Minibinder design against a cyanobacterial DUF2007 protein

The target was a DUF2007 domain-containing protein from Cyanobacteriota, possibly a single domain of it.

Target sequence: MDAEEMLRQQIAEQGEMISTNLLTELGNRAVAMGLIAGHGFHGGRYEILRQGEVMLLSPQEAQSYLQDLIAESEK

Starting minibinder, 72 residues: MVRLKLKIVFEDEKGYLYVFFVFSDGIAQVTIFDPNGNEVRQMFFAFDGEFDDKEEAKEILLEIADEYIENN

Folding the sequences together gives this model.
């Protein structure tokens, strides 16, 4: 056994935890509703994939965008 | 209740580590670590396919993740 393999296993286990913050929940809801293709952090920016386009937003901007998108869809 | 259906860990030839989670609500997550162990990207996306084979799921998930990396 080697330390490098153990480190990778530890990193993989950390990735098992799901963020439950509002931004992640809004993004996942938008995916489930078919409004966006994907979302997530890319460095310190939030990436949203919609209609074949990539948007890089601050977390605050992404939250507002997703809230508005979902609200408009439910009108 | 959302639960984890599948976990796949893959290391590419450059030492990047890909950790995929597939959840019961049709959402998949990929987290990518550089060779030094730093998280460089995390993405959630739709993945609601049925699969009999963990290797088949891995190939599909890697193809999706690769598309995201190439475009960014």
């Amino acid at each position: 056994m080697d330390a490098e393999e153990m480190l990778r296993q530890q990193i993989a286990e950390q990735g098992e935890m799901i963020s439950t913050n509002l931004l992640t929940e809004l993004g996942n809801r938008a995916v489930a509703m078919g409004l966006i293709a994907g979302h997530g952090f890319h460095g310190g920016r939030y990436e949203i994939l919609r209609q074949g386009e990539v948007m890089l937003l601050s977390p605050q901007e992404a939250q507002s965008y997703l809230q508005d998108l979902i609200a408009e869809s439910e009108k | 209740m959302v639960r984890l259906k599948l976990k796949i860990v893959f290391e590419d030839e450059k030492g990047y580590l890909y950790v995929f989670f597939v959840f019961s609500d049709g959402i998949a997550q990929v987290t990518i670590f550089d060779p030094n162990g730093n998280e460089v990207r995390q993405m959630f996306f739709a993945f609601d396919g049925e699969f009999d084979d963990k290797e088949e799921a891995k190939e599909i998930l890697l193809e999706i993740a690769d598309e995201y990396i190439e475009n960014n």

The site centered on the target strand carrying H39 to H42, with E47 and L49 nearby and T24, N28 and V31 on a helix. The starting binder paired its fourth strand with that strand through backbone hydrogen bonds, and also touched target residues between R8 and I18. All structures and binding effects here were computed, and would need experiments to confirm them.

1. Modeling suggested that binder replacements I to N at position 27, G to F at position 37 and F to R at position 44 greatly loosened binding relative to the start. I27 had rested on target N28 and V31, and F44 on target T24 and H39. The variant could not be placed reliably, perhaps because both hydrophobic side chains had become polar.

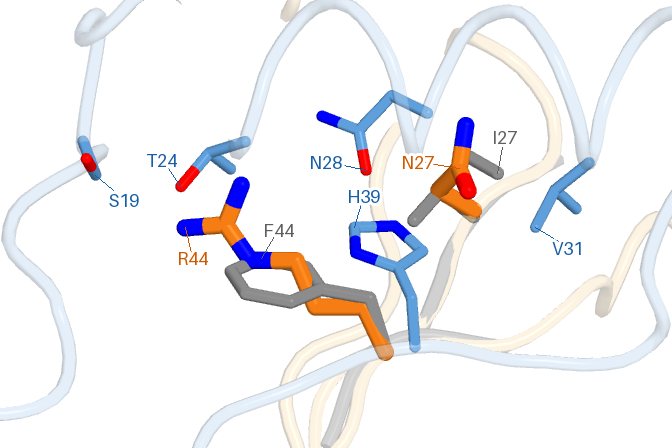
F to R at position 44 and I to N at position 27 near target T24, N28, V31 and H39, with old side chains gray, new ones orange and target residues blue. These views use one predicted model apiece and draw its polar contacts as dashes; only those that persist from model to model count as bonds in the text.

2. The binder bearing Y to L at position 68 and I to F at position 69 was predicted to stick better than the start, and became the best design so far. L68 kept the contact with target L49, F69 made no stable contact, and binder M43 gained target G38. Neither replacement could be credited alone.

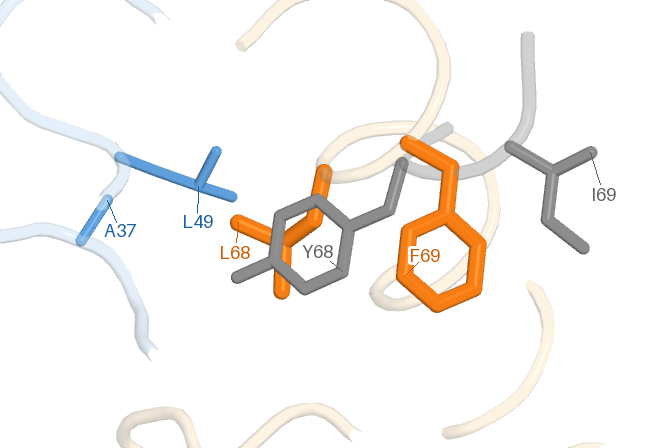
Y to L at position 68 and I to F at position 69 near target A37 and L49, with the old binder overlaid on the new pose.

3. With L to M at position 17, F to A at position 21 and L to Y at position 68, the binder was expected to associate less readily than the best design so far. M17 reached target I11, position 21 by now lacked a lasting contact, and Y68 still met target L49. This fit a preference for leucine at 68 without proving it.

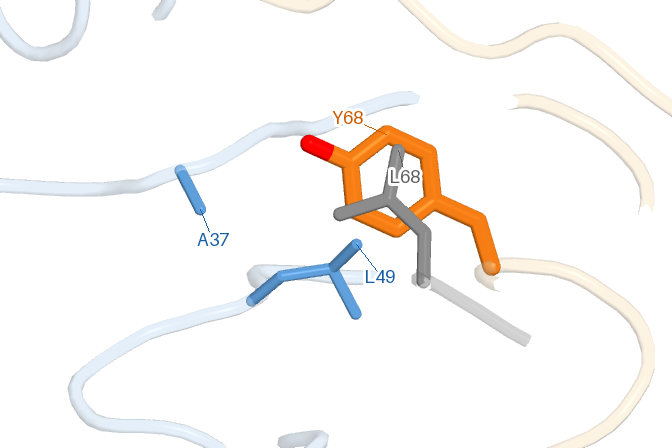
L to Y at position 68, with target A37 and L49.

4. The model indicated that L to W at position 17, Q to W at position 29 and N to L at position 72 weakened binding. W17 gained target L7, W29 gained target Q14, and L72 lay against target E47 and V54. These added contacts did not explain the loss.

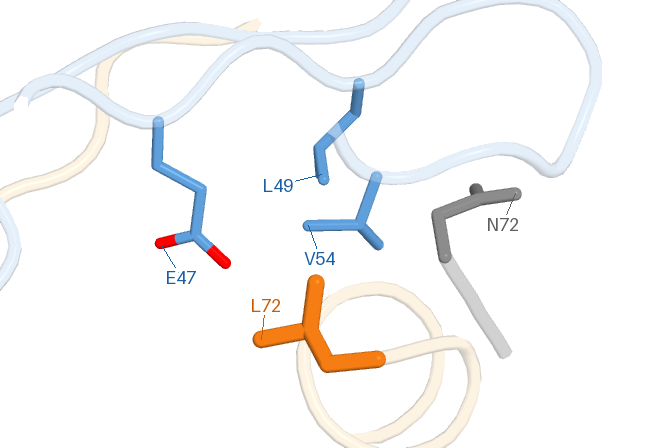
N to L at position 72 near target E47, L49 and V54, with the old binder overlaid.

5. The binder carrying M to S at position 1, T to Q at position 31 and Q to N at position 42 was predicted to hold more tightly, and became the best design so far. S1 and Q31 made no stable contact, and N42 kept the backbone hydrogen bond to target F41. The pose shifted: binder V40 formed a backbone bond to target G43, F69 reached target L49, and M43 traded target G38 and L49 for G40. Longer strand pairing may have helped, although the V40 bond had also appeared in step 3.

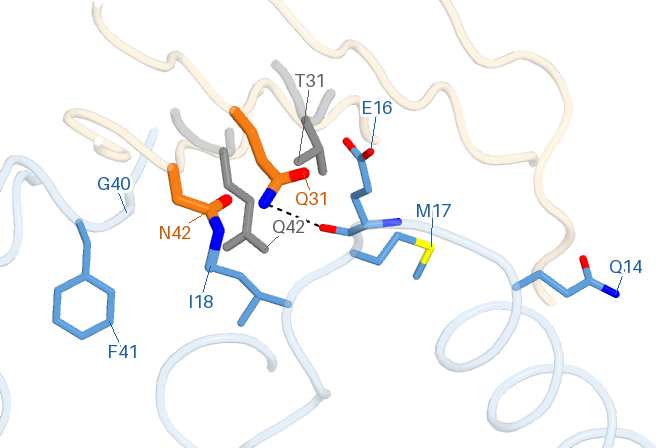
Q to N at position 42 and T to Q at position 31, with target Q14, E16, I18 and F41.

6. With V to I at position 2, K to R at position 7 and N to D at position 36, computed association was about unchanged. None of these positions steadily touched the target before or after, and the step 5 design was kept.

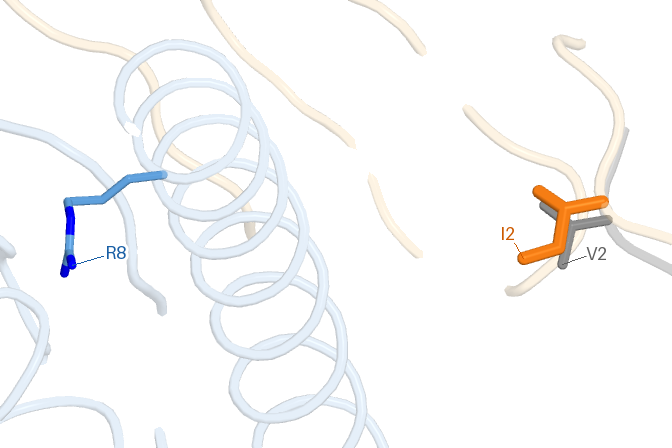
V to I at position 2, with target R8.

7. The modeled complex suggested that V to E at position 2, Q to L at position 29 and L to Q at position 68 loosened binding. Of these, only position 68 was at the interface. Q68 still met target L49, but binder F69 lost that contact; a polar amide probably suited this hydrophobic patch less well.

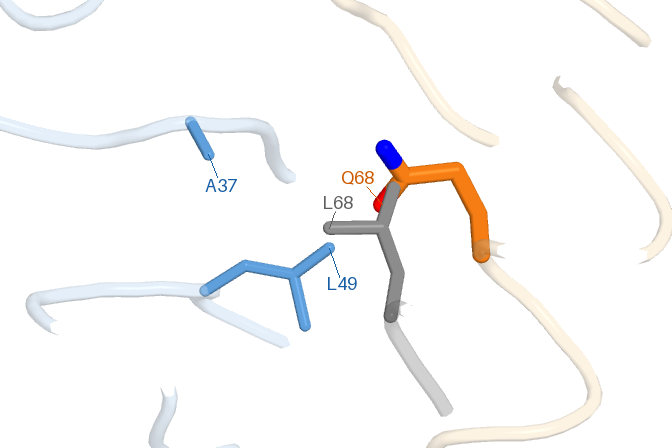
L to Q at position 68, with target A37 and L49.

8. The binder bearing F to V at position 21, R to L at position 41 and F to E at position 45 was predicted to stick less well. L41 still lay on target H42 but lost arginine's salt bridge to target E47. E45 put a charge beside nonpolar target V31 and A37, and in the shifted pose binder L68 and F69 left target L49. Either change could have contributed.

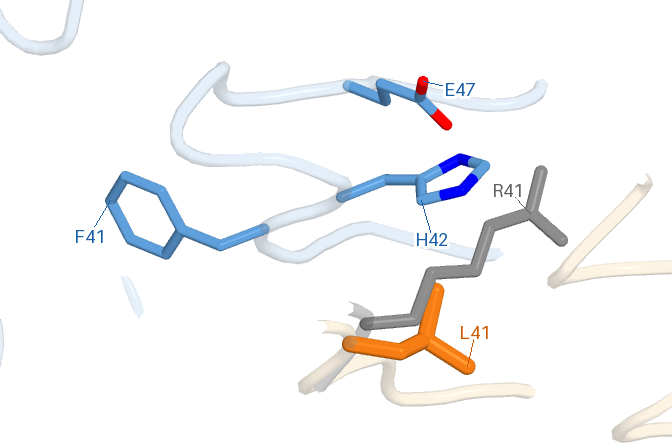
R to L at position 41, with target F41, H42 and E47.

9. The variant with S to Y at position 1, L to M at position 4 and I to H at position 27 was expected to associate less readily. The first two stayed off the interface. H27 kept target N28 and V31 and added a hydrogen bond to the N28 backbone, which may not have repaid the cost of removing a polar ring from water.

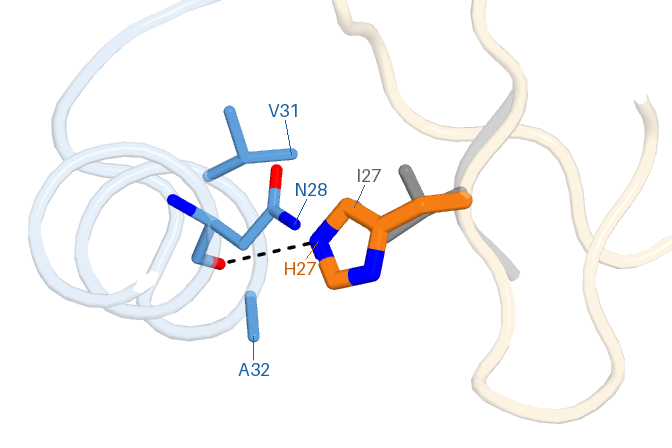
I to H at position 27, with target N28, V31 and A32.

10. Modeling suggested that M to N at position 43, F to Q at position 44 and F to R at position 69 weakened binding sharply. The old side chains had together covered target T24, H39, G40, E47 and L49. No reliable complex emerged, plausibly because so much hydrophobic surface disappeared at once.

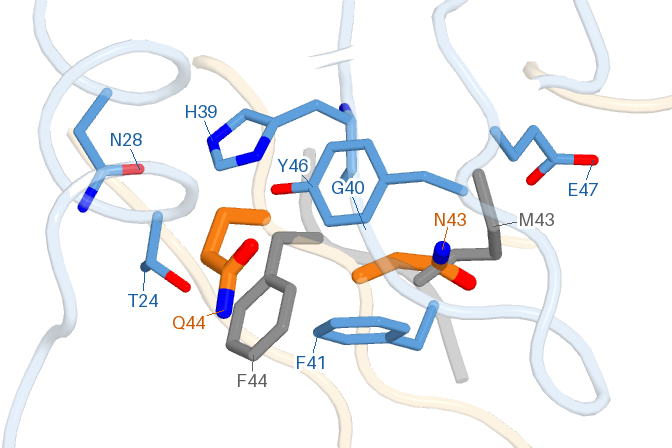
F to Q at position 44 and M to N at position 43, with target T24, H39, G40 and E47.

11. The binder carrying L to F at position 4, Q to Y at position 31 and F to Y at position 45 was predicted to hold less tightly. Y31 grazed target Q14 and I18, while Y45, like phenylalanine, only brushed target V31, A37 and G38. The pose moved, but the contacts offered no clear cause.

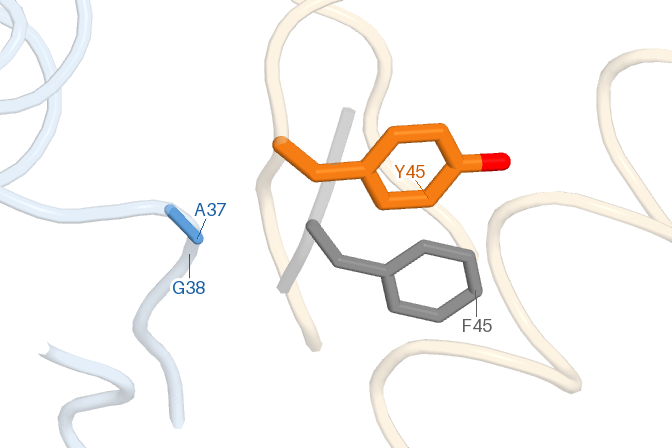
F to Y at position 45, with target A37 and G38.

12. With S to I at position 1, F to T at position 21 and M to Y at position 43, computed association was weaker. Y43 touched more of the target than methionine had and hydrogen-bonded to target E47. However, the binder shifted, its R41 lost the salt bridge to E47, and its F69 left target L49. The bulky ring may have displaced more valuable contacts.

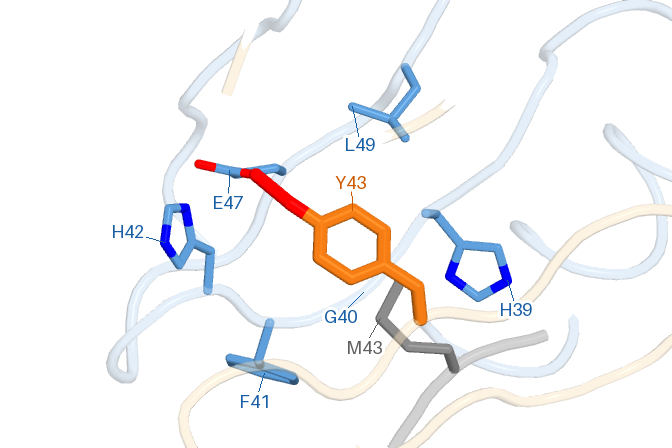
M to Y at position 43, with target H39 to H42, E47 and L49.

13. The model indicated that V to L at position 40, F to S at position 45 and N to W at position 72 greatly loosened binding. In a shifted pose, L40 lost the backbone bond to target G43, W72 lost asparagine's hydrogen bond to target E47, and F69 left target L49. Serine at 45 may also have removed support within the binder.

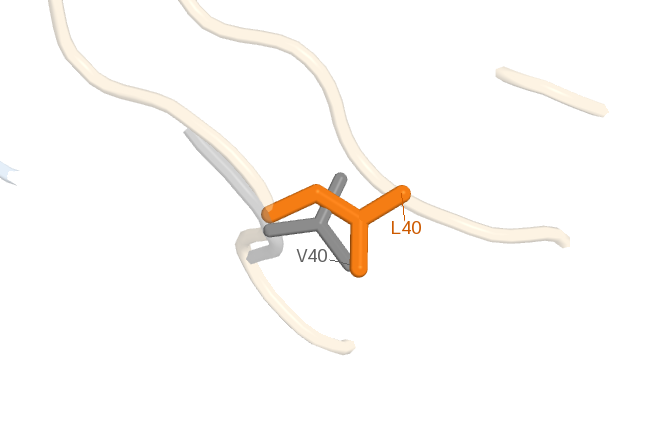
V to L at position 40, with the old binder overlaid and no target residue close enough to draw.

14. The binder bearing R to L at position 41, N to S at position 42 and M to K at position 43 was predicted to stick less well. S42 kept the backbone bond to target F41, and K43 took over the salt bridge to target E47, while F69 lost target L49. Relocating the charge apparently did not substitute for the arginine and methionine pair.

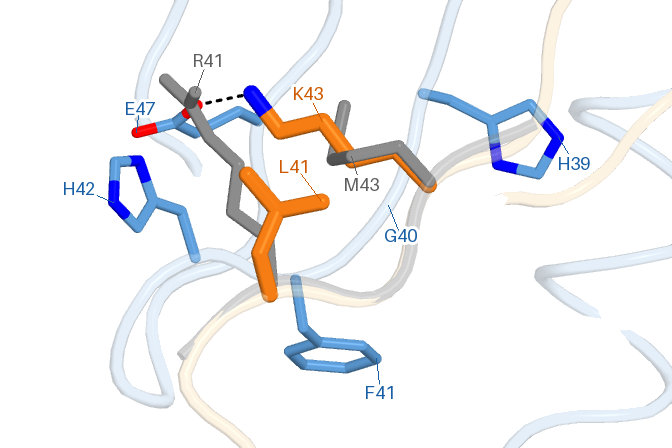
M to K at position 43 and R to L at position 41, with target H39 to H42 and E47.

15. The variant with R to Y at position 41 and F to T at position 44 was expected to associate far less readily. Y41 stayed on target H42 without the salt bridge, and T44 held target H39 but no longer reached T24. The pose shifted, and both losses probably mattered.

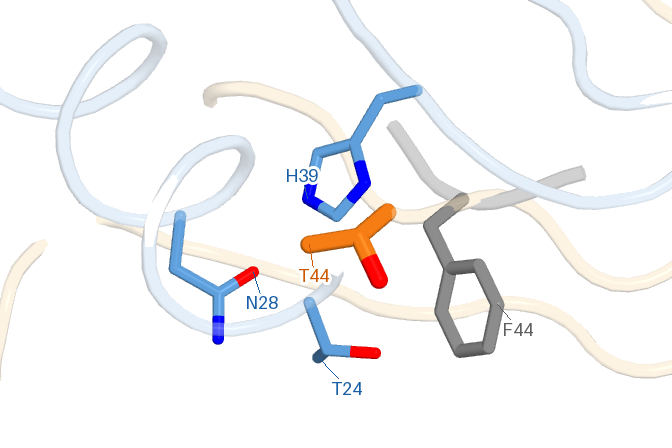
F to T at position 44, with target T24, N28 and H39.

16. The modeled complex suggested that S to D at position 1, Q to H at position 31 and F to L at position 44 weakened binding greatly. H31 only skimmed target E16. L44 kept target H39 but lost T24, and F69 left target L49 as the binder moved. Hydrophobicity alone seemed insufficient at 44 without phenylalanine's reach.

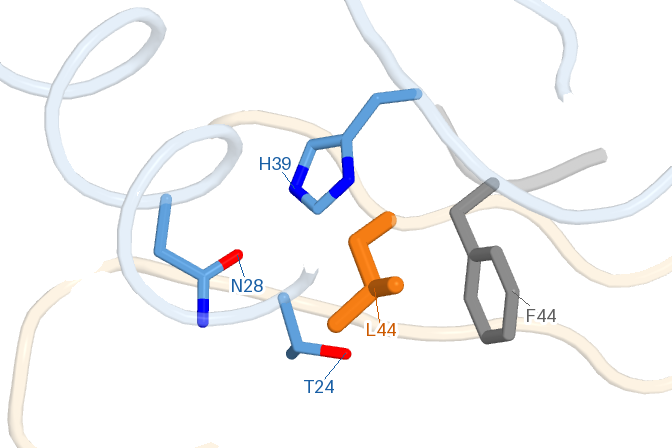
F to L at position 44, with target T24, N28 and H39.

17. The binder carrying V to I at position 2, L to V at position 17 and E to P at position 70 was predicted to stick better, and became the best design so far. The pose shifted, but none of these positions had a lasting target contact before or after, so contacts did not explain the gain. Proline may have stiffened the loop beside binder F69.

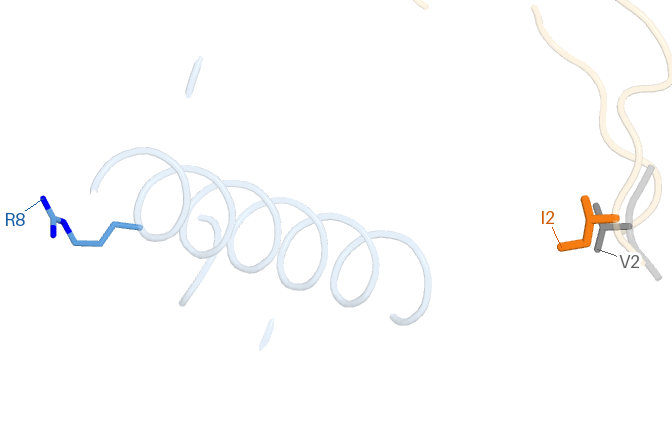
V to I at position 2, with target R8.

18. With I to L at position 27 and N to E at position 42, the binder was expected to associate far less readily than the step 17 design. L27 kept target N28 but lost V31, while E42 preserved the backbone bond to target F41. The altered branching, the new charge or both could have been responsible.

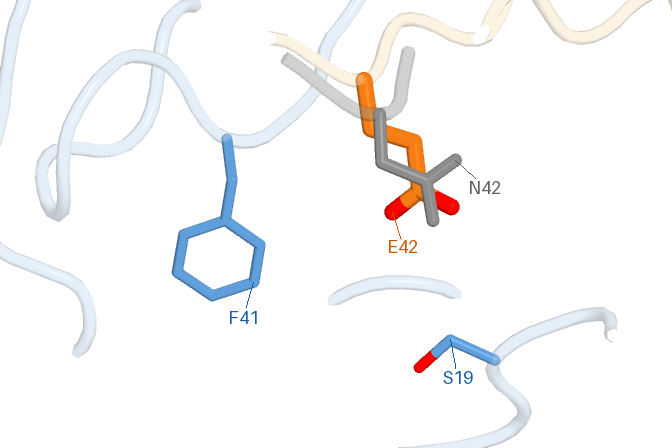
N to E at position 42 near target S19 and F41, with the old binder overlaid.

19. Modeling suggested that V to K at position 40, F to Y at position 44 and L to T at position 68 loosened binding sharply. K40 and Y44 kept their backbone bonds, and Y44 added target N28 to T24 and H39, while T68 met target A37 instead of L49. A poorly accommodated tyrosine hydroxyl or the lost leucine packing may have been the cost.

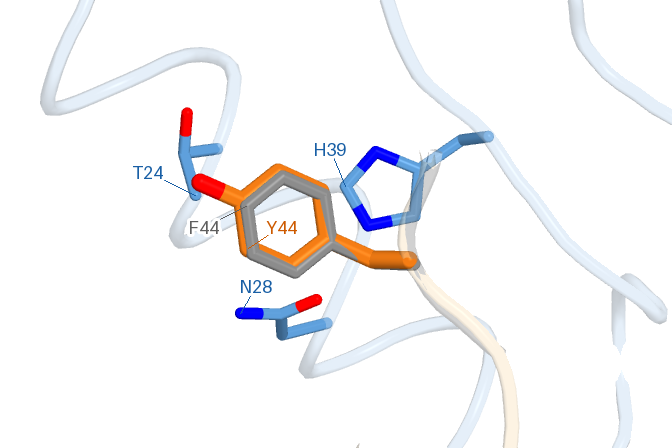
F to Y at position 44, with target T24, N28 and H39.

The best design overall came from step 17 and was predicted to bind far better than the start. It combined the replacements of steps 2, 5 and 17, giving S1, I2, V17, Q31, N42, L68, F69 and P70.

Final sequence: SIRLKLKIVFEDEKGYVYVFFVFSDGIAQVQIFDPNGNEVRNMFFAFDGEFDDKEEAKEILLEIADELFPNN

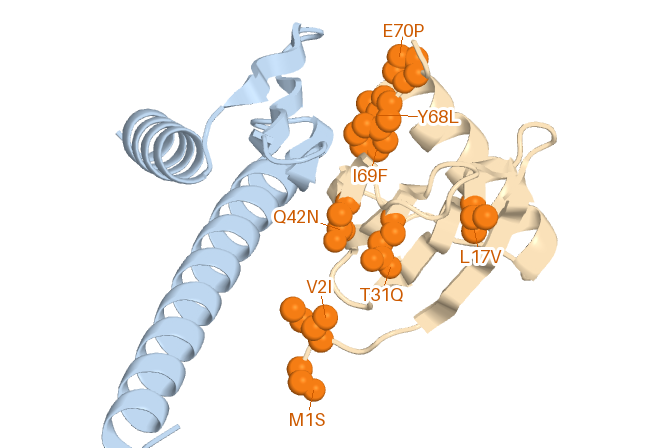
The final complex, with the target pale blue, the binder pale orange and side chains that differ from the start as orange spheres.

The predictions favored a binder strand whose positions 40, 42 and 44 paired through the backbone with target G43, F41 and H39. Because replacements came in groups, the side-chain preferences remained inferences. Along that strand, the favored residues were valine at 40, arginine at 41 for target H42 and E47, neutral asparagine at 42, flexible methionine at 43 over target H39 and G40, and phenylalanine at 44 spanning target T24 and H39. Hydrophobic contacts flanked the strand: isoleucine at 27 against target N28 and V31, and leucine at 68 with phenylalanine at 69 against target L49.

The predictions disfavored replacing binder F44, since every variant that did so fared far worse. They also argued against losing the salt bridge from binder R41, putting polar residues at 27, 43, 68 or 69, and changing binder F45 despite its light contact. Adding bulky aromatics at the margins brought no predicted gain, even when they touched more of the target.